# A nanobody against a bacterial RelE/StbE toxin

The target is a bacterial addiction module toxin of the RelE/StbE family.

Target sequence: MPWGVKLKTGAAKAINKLDKPVRDRIKTFLAQLAEQDNPRINGKALQGKLSAYWRYRVGDYRLICQIQDDELIVLVVELGHRKDVYRDKH

Starting nanobody, numbered sequentially along the chain: QVQLVETGGGLVQTGGSLRLSCKASGRTFSINSMGWFRQAPGKERDFVAKISWRSGSTTYADSVKGRFTISRDNASNMVYLLMNNLKPEDTAVYYCAAAPFSTDDDYFPVYYHYWGQGTQVTVSS

Co-folded model of the target and the binder:
């Protein structure tokens, strides 16, 4: 059963602010993610207090996600440049 | 890898009705949201309506609320836009669009990855 992909409002607004080439790469990645039977293959679990979160990399950008197995949804909670993404985790 | 084809455009009198259709084909598993946009000559592409693929929830631009209805048929991968009470300002090329994600704030064309070629709707006075 295919997984859904949802962006929290803040992550969606971050896409709107990106330069077109980067935005297009991220949209292509999200389309590929939505086609996966196992969303965890192309990402990595975060450690420690963030162990409930999953991270994907698209160039210098990071998508921080909750994988909601019961709903079959990958929820993107944060999207941004690698230097910015981990600063406001809480 | 998703192709969108719009049909149902045409010429209609003020107060009339039209139903637009959009057929999605290809790797449609990647679709999480579908919607309609329109572009009048010399103007930017404007949001009209969207429907979330999984939940079925709908959102409308204020200018079309109460007159337009978006719906879907999951079995046929079709999305429809029923346009009632048409006005001259509704004249535009109407585009079907699909996004690989859903969000609560999906009014902008930049969120949509796949686009149809468009269908002309002309509303005469």
């Amino acid at each position: 059963m295919p997984w859904g992909v949802k962006l929290k409002t803040g992550a969606a607004k971050a896409i709107n602010k990106l330069d077109k080439p980067v935005r297009d790469r991220i949209k292509t990645f999200l389309a590929q993610l939505a086609e996966q039977d196992n969303p965890r293959i192309n990402g990595k679990a975060l450690q420690g207090k963030l162990s409930a979160y999953w991270r994907y990399r698209v160039g210098d950008y990071r998508l921080i996600c909750q994988i909601q197995d019961d709903e079959l949804i990958v929820l993107v909670v944060e999207l941004g440049h690698r230097k910015d993404v981990y600063r406001d985790k809480h | 890898q998703v192709q969108l084809v719009e049909t149902g455009g045409g010429l209609v009198q003020t107060g009339g009705s039209l139903r637009l259709s959009c057929k999605a084909s290809g790797r449609t598993f990647s679709i999480n949201s579908m919607g309609w946009f329109r572009q009048a000559p010399g103007k930017e592409r404007d949001f009209v309506a969207k429907i979330s693929w999984r939940s079925g929830s709908t959102t409308y631009a204020d200018s079309v609320k109460g007159r337009f209805t978006i719906s879907r048929d999951n079995a046929s991968n079709m999305v429809y836009l029923l346009m009632n009470n048409l006005k001259p300002e509704d004249t535009a090329v109407y585009y079907c669009a699909a996004a690989p994600f859903s969000t609560d704030d999906d009014y902008f064309p930049v969120y949509y990855h796949y686009w149809g070629q468009g269908t002309q709707v002309t509303v005469s006075s």

All structures and binding effects here are computed, and none has been tested by experiment.

## Round 1: V110E and Y111L

With V110E and Y111L in the nanobody's CDR3, predicted binding improves over the starting design. Y111 lay against target A12 and hydrogen-bonded to its backbone, whereas L111 meets target I15, a natural hydrophobic partner. E110 gives up valine's contact with target N16 but stays beside the positively charged R23 and keeps the backbone hydrogen bond to K27. Binder D106 also gains a hydrogen bond to target T9. Either mutation could be responsible, and both pass into the reference, the best design so far.

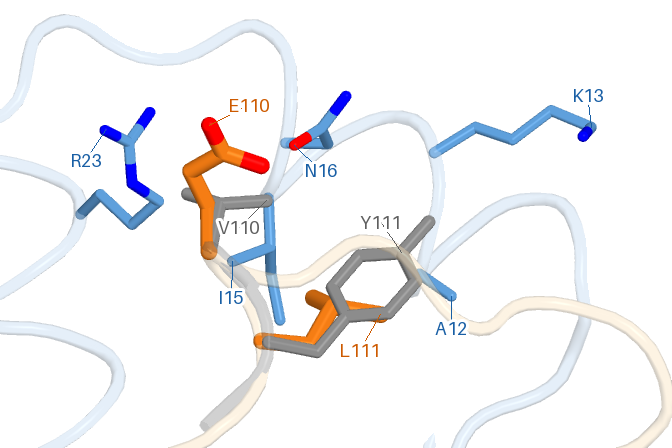
Y111L and V110E near target A12, K13, I15, N16 and R23, with old side chains gray, new ones orange and target residues blue. Only one of the repeated predictions is pictured each time, with dashes for its possible hydrogen bonds; the text counts only contacts that most of the models share.

## Round 2: Y112W

The binder bearing Y112W is predicted to bind less well than the reference. Both residues hydrogen-bond to target K27 through the main chain, so the larger ring adds no contact. Meanwhile, binder N32 loses its hydrogen bond to target V5, and binder D106 its bond to T9. Tryptophan may disturb the seating of the loops, and Y112 stays.

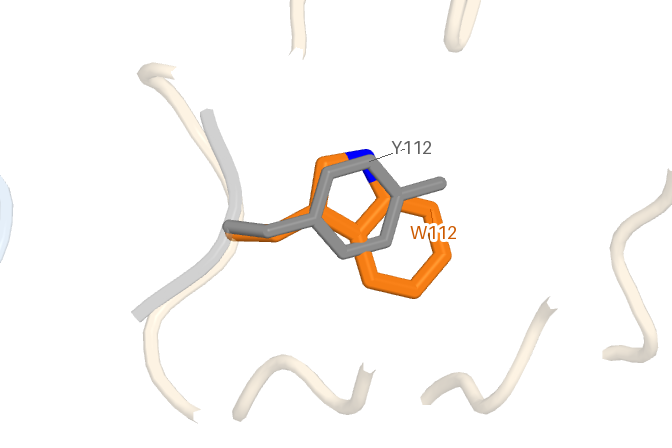
Y112W, with no target residue close enough to be drawn.

## Round 3: R54A, S102D and H113W

Set against the reference, the combination of R54A, S102D and H113W comes out far worse in the predictions. In the reference, R54 of CDR2 hydrogen-bonds to the backbone of target P2, S102 pairs with the target strand at V5 and L7, and H113 rests against target K27. The variant cannot be placed reliably on the toxin, so the damage cannot be traced to any one mutation. None is kept.

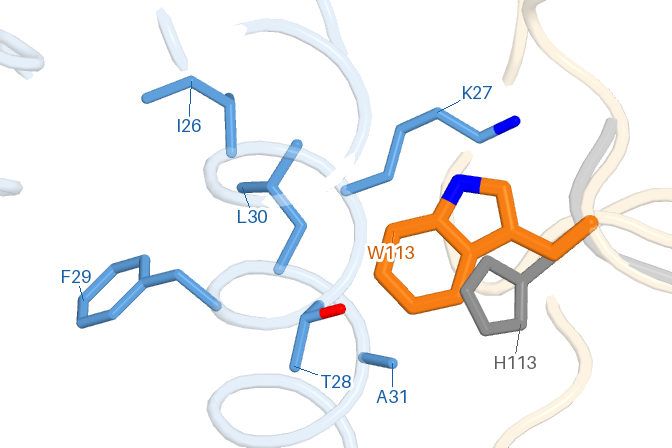
H113W, laid onto the earlier design's pose, with target I26, K27, T28, F29, L30 and A31.

## Round 4: R54D, S102Q and D106Q

With R54D, S102Q and D106Q, the binder's modeled hold on the target loosens greatly. Q102 preserves the backbone pairing and adds contact with target K6, but D54 loses arginine's contacts with target P2 and G4. Q106 remains against the target helix without aspartate's hydrogen bond to T9 or salt bridge to K13. These polar losses are plausible causes, though their shares are unknown. The reference stands.

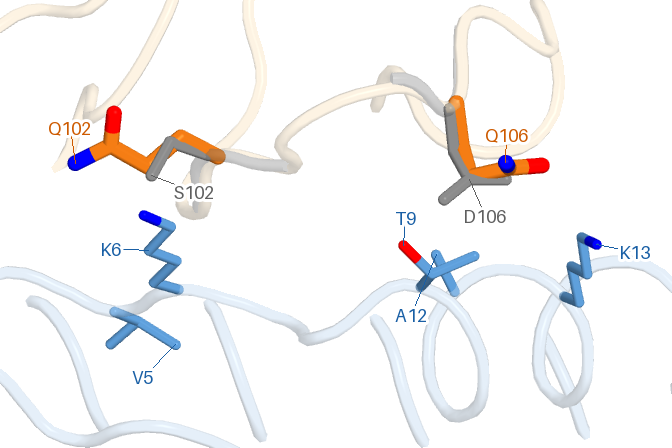
S102Q and D106Q with target V5, K6, T9, A12 and K13.

## Round 5: T103I

T103I sharply weakens predicted affinity and is dropped. Threonine and isoleucine both touch target L7, so the more hydrophobic side chain finds no new partner. In CDR1, F29 loses contact with target E35, and N32 with G4 and V5. The extra bulk may shift the binder, although the local contacts do not explain so large a penalty.

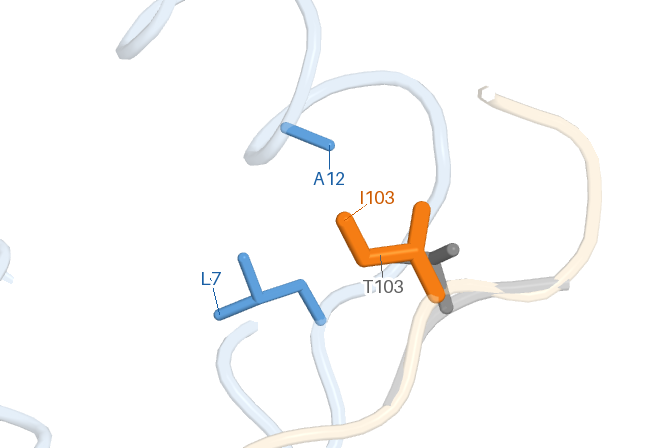
T103I with target L7 and A12.

## Round 6: S30N and P100R

When it comes to S30N and P100R, predicted binding gets worse. Both new side chains engage target E35: N30 by a hydrogen bond, while leaving A34, and R100 by a salt bridge, while keeping proline's contact with A31. However, binder R27 loses its own salt bridge to E35, and F29 loses contact there too. The newcomers appear to displace existing partners, and removing proline may also loosen CDR3. Neither is retained.

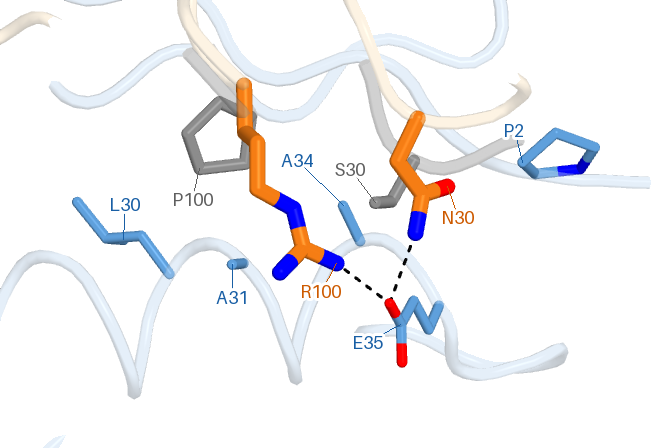
P100R and S30N with target P2, L30, A31, A34 and E35.

## Round 7: S52K, D105L and F108L

The binder bearing S52K, D105L and F108L is expected to bind more tightly than the reference, and replaces it. D105 had no lasting target contact, but L105 lies against target A12 and K13, where a methyl group and lysine's hydrocarbon stem can suit leucine. L108 keeps phenylalanine's contact with target N16 and gives up K13. Position 52 makes no consistent contact before or after.

The gain comes despite losing the salt bridge from binder D104 to target K6 and the hydrogen bond from D106 to T9. Nonpolar coverage of the helix is a reasonable explanation, but no mutation is tested alone.

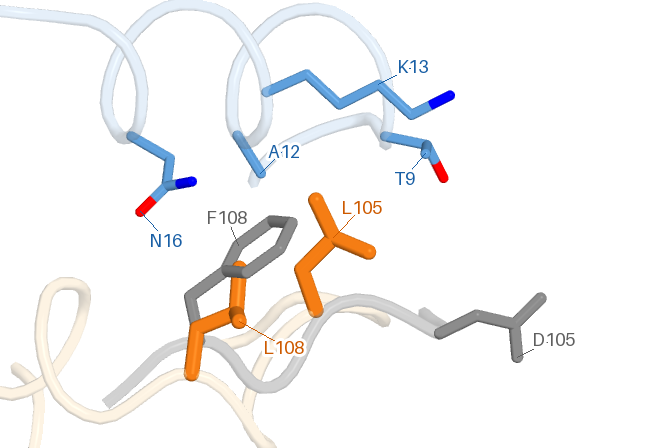
F108L and D105L with target T9, A12, K13 and N16.

## Round 8: F101H

Compared with the reference, F101H is predicted to be far worse, and no dependable bound arrangement emerges. Binder F101 sits among target V5, L7, K27 and L30, a largely hydrophobic patch where strand meets helix. Histidine is also aromatic, but it is smaller and polar, and burying its nitrogens without partners is probably costly. Phenylalanine remains.

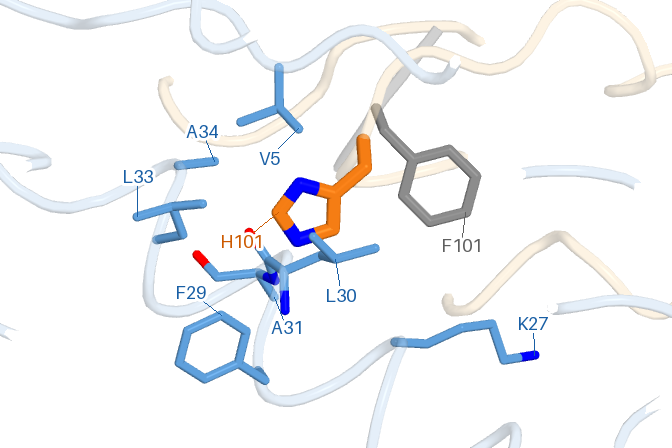
F101H, laid onto the earlier design's pose, with target V5, K27, F29, L30, A31, L33 and A34.

## Round 9: L111Y

With L111Y, which restores the starting residue, the predicted grip loosens markedly. Tyrosine recovers its hydrogen bond to the backbone of target A12 and still touches N16, but leucine's contact with I15 disappears. Binder L108 also loses N16. Reaching I15 seems more valuable than the hydrogen bond, which suggests that leucine contributed to the gain in round 1. L111 is kept.

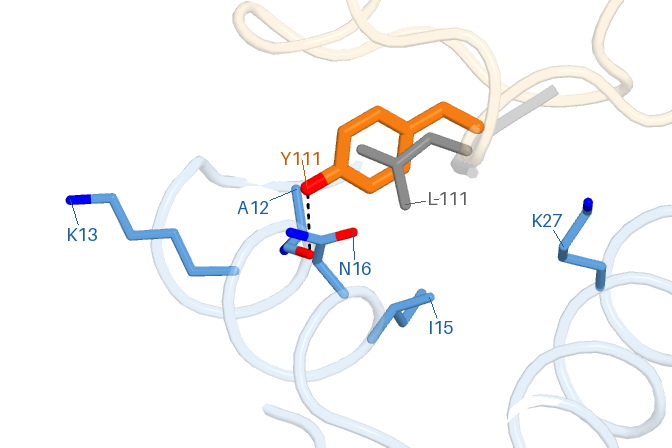
L111Y with target A12, K13, I15, N16 and K27.

## Round 10: E110D

E110D leaves predicted affinity about where it was. The shorter acid keeps the contact with target R23 and the backbone hydrogen bond to K27, and it adds a salt bridge to R23. Such ion pairs often yield little at a protein surface, where water solvates both charges well. The reference keeps E110.

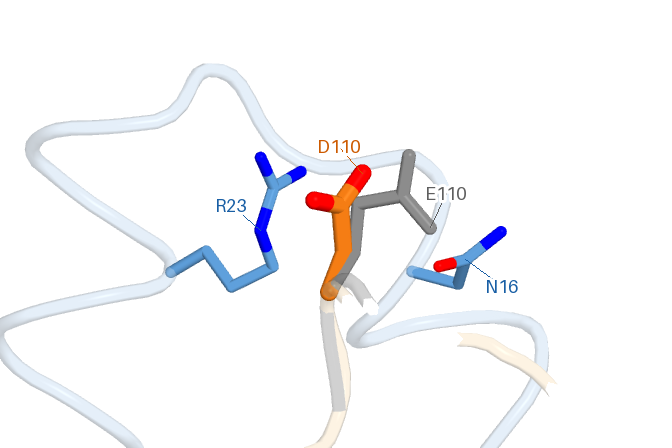
E110D with target N16 and R23.

## Round 11: P100S, D104G and H113I

As for P100S, D104G and H113I, computed binding gets much worse. S100 touches target A31 but loses proline's contact with L30, and I113 touches K27 but loses histidine's contact with T28. G104 gives up only a glancing contact with target T9. Besides thinning the interface, removing a proline and adding a glycine may make CDR3 too flexible. The effects cannot be separated, and all three are discarded.

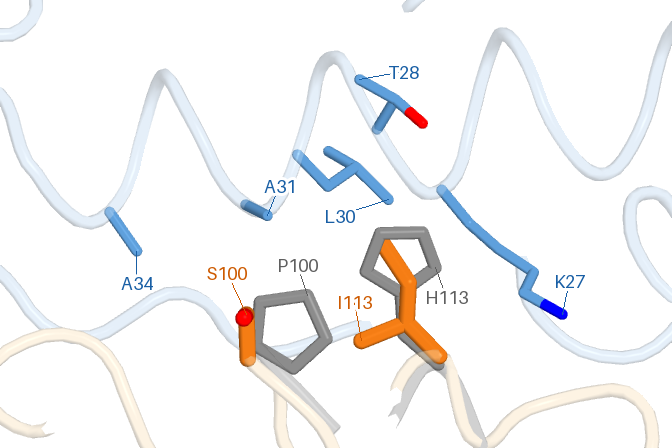
P100S and H113I with target K27, T28, L30, A31 and A34.

## Round 12: A99L

The binder bearing A99L is predicted to bind better and becomes the reference. Neither residue at this CDR3 position makes sustained contact with the toxin. Elsewhere, binder S102 gains contact with target K6, D104 with T9, and H113 with A31. In exchange, binder N32 and R54 lose hydrogen bonds to the target backbone, and P100 leaves L30. Leucine may support the loop from within the nanobody, though the contacts do not establish this.

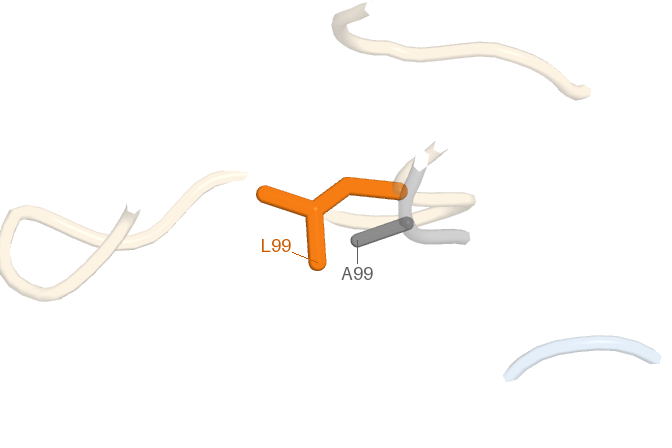
A99L, with no target residue close enough to be drawn.

## Round 13: H113E

Relative to the reference, H113E comes out worse in predicted binding. Histidine lies across target K27, T28 and A31. Glutamate still touches K27 and A31 and hydrogen-bonds to T28, but forms no salt bridge with the lysine. The new bond may not repay the cost of partly burying a charge, so H113 stays.

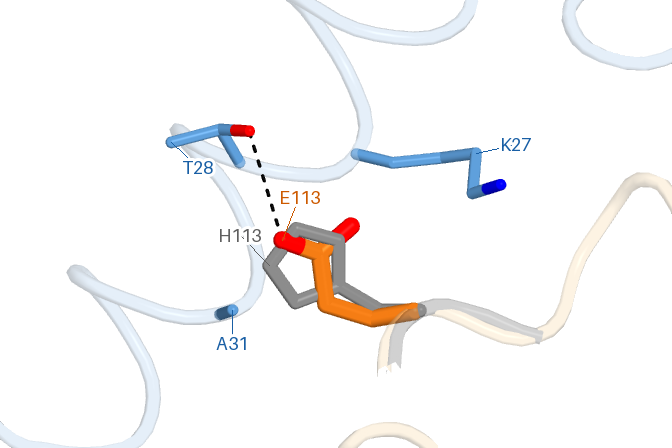
H113E with target K27, T28 and A31.

## Round 14: F101S

With F101S, the expected hold on the target loosens drastically, and the model no longer settles on a convincing complex. Serine is too short and polar to replace the ring against target V5, L7 and L30. Together with the histidine result, this points to F101 as a hydrophobic anchor, and it is retained.

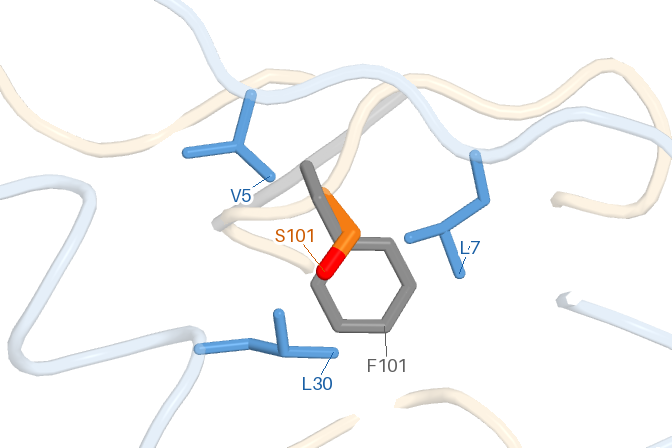
F101S, laid onto the earlier design's pose, with target V5, L7 and L30.

## Round 15: R54T and F101G

R54T and F101G together greatly weaken predicted affinity, leaving the binding geometry uncertain. Binder R54 only grazes target P2 in the reference, whereas glycine removes the whole side chain that covers target V5, L7 and L30. The other results at 101 make F101G the likelier cause, though R54T may contribute. Both are set aside.

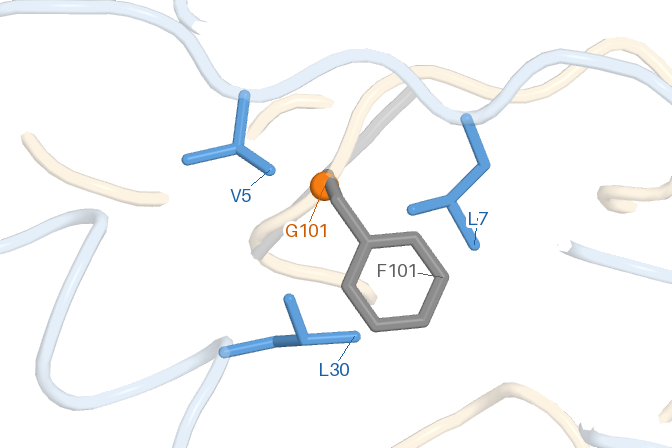
F101G, laid onto the earlier design's pose, with target V5, L7 and L30.

## Round 16: F101W and H113W

Turning to F101W and H113W, predicted binding gets far worse. W101 keeps target V5, L7 and L30 and extends to K27 and A31, while W113 touches the same residues as histidine. Yet binder F29 loses target E35, S30 loses A34, and P100 loses A31. The larger rings may crowd the helix and push neighboring residues away. Neither tryptophan can be blamed individually, and neither is kept.

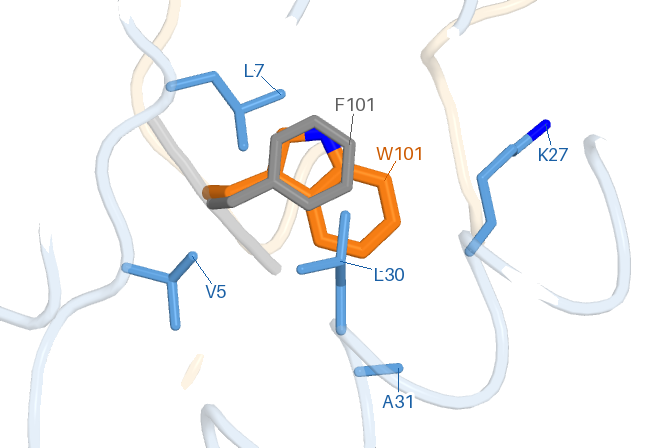
F101W with target V5, L7, K27, L30 and A31.

## The resulting design

The best design is the reference from round 12, which carries S52K, A99L, D105L, F108L, V110E and Y111L. It is predicted to bind far better than the starting nanobody, with a confidently modeled interface.

Final sequence: QVQLVETGGGLVQTGGSLRLSCKASGRTFSINSMGWFRQAPGKERDFVAKIKWRSGSTTYADSVKGRFTISRDNASNMVYLLMNNLKPEDTAVYYCAALPFSTDLDYLPELYHYWGQGTQVTVSS

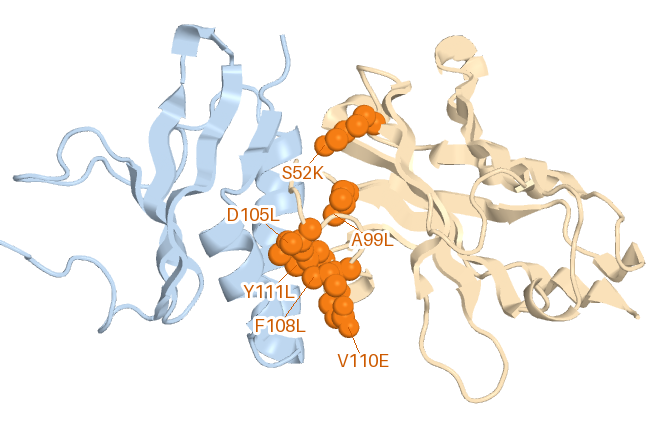
The whole final complex, with the target pale blue, the binder pale orange and side chains that differ from the start as orange spheres.

## What this target wants from a binder

The predictions favor an interface carried mainly by CDR3, with phenylalanine at 101 against target V5, L7 and L30. Beside it, the backbone of S102 pairs with the target strand, and the backbones of binder 110 and 112 bond to target K27. Leucine is favored at 111, against target I15, and at 99, apparently for indirect reasons. Leucine at 105 covers target A12 and K13, although its benefit is seen only alongside S52K and F108L.

Around this core, the models favor keeping binder T103, Y112 and H113, and probably P100. Either acid serves at 110 near target R23, while target E35 already has a salt-bridge partner in binder R27.

The predictions argue against small or polar residues at 101, tyrosine at 111, glutamate at 113, isoleucine at 103, and tryptophan at 112 or jointly at 101 and 113. Added hydrogen bonds and salt bridges bring no dependable gain here, so the favored design preserves the backbone pairing and fits nonpolar side chains to the target without crowding it.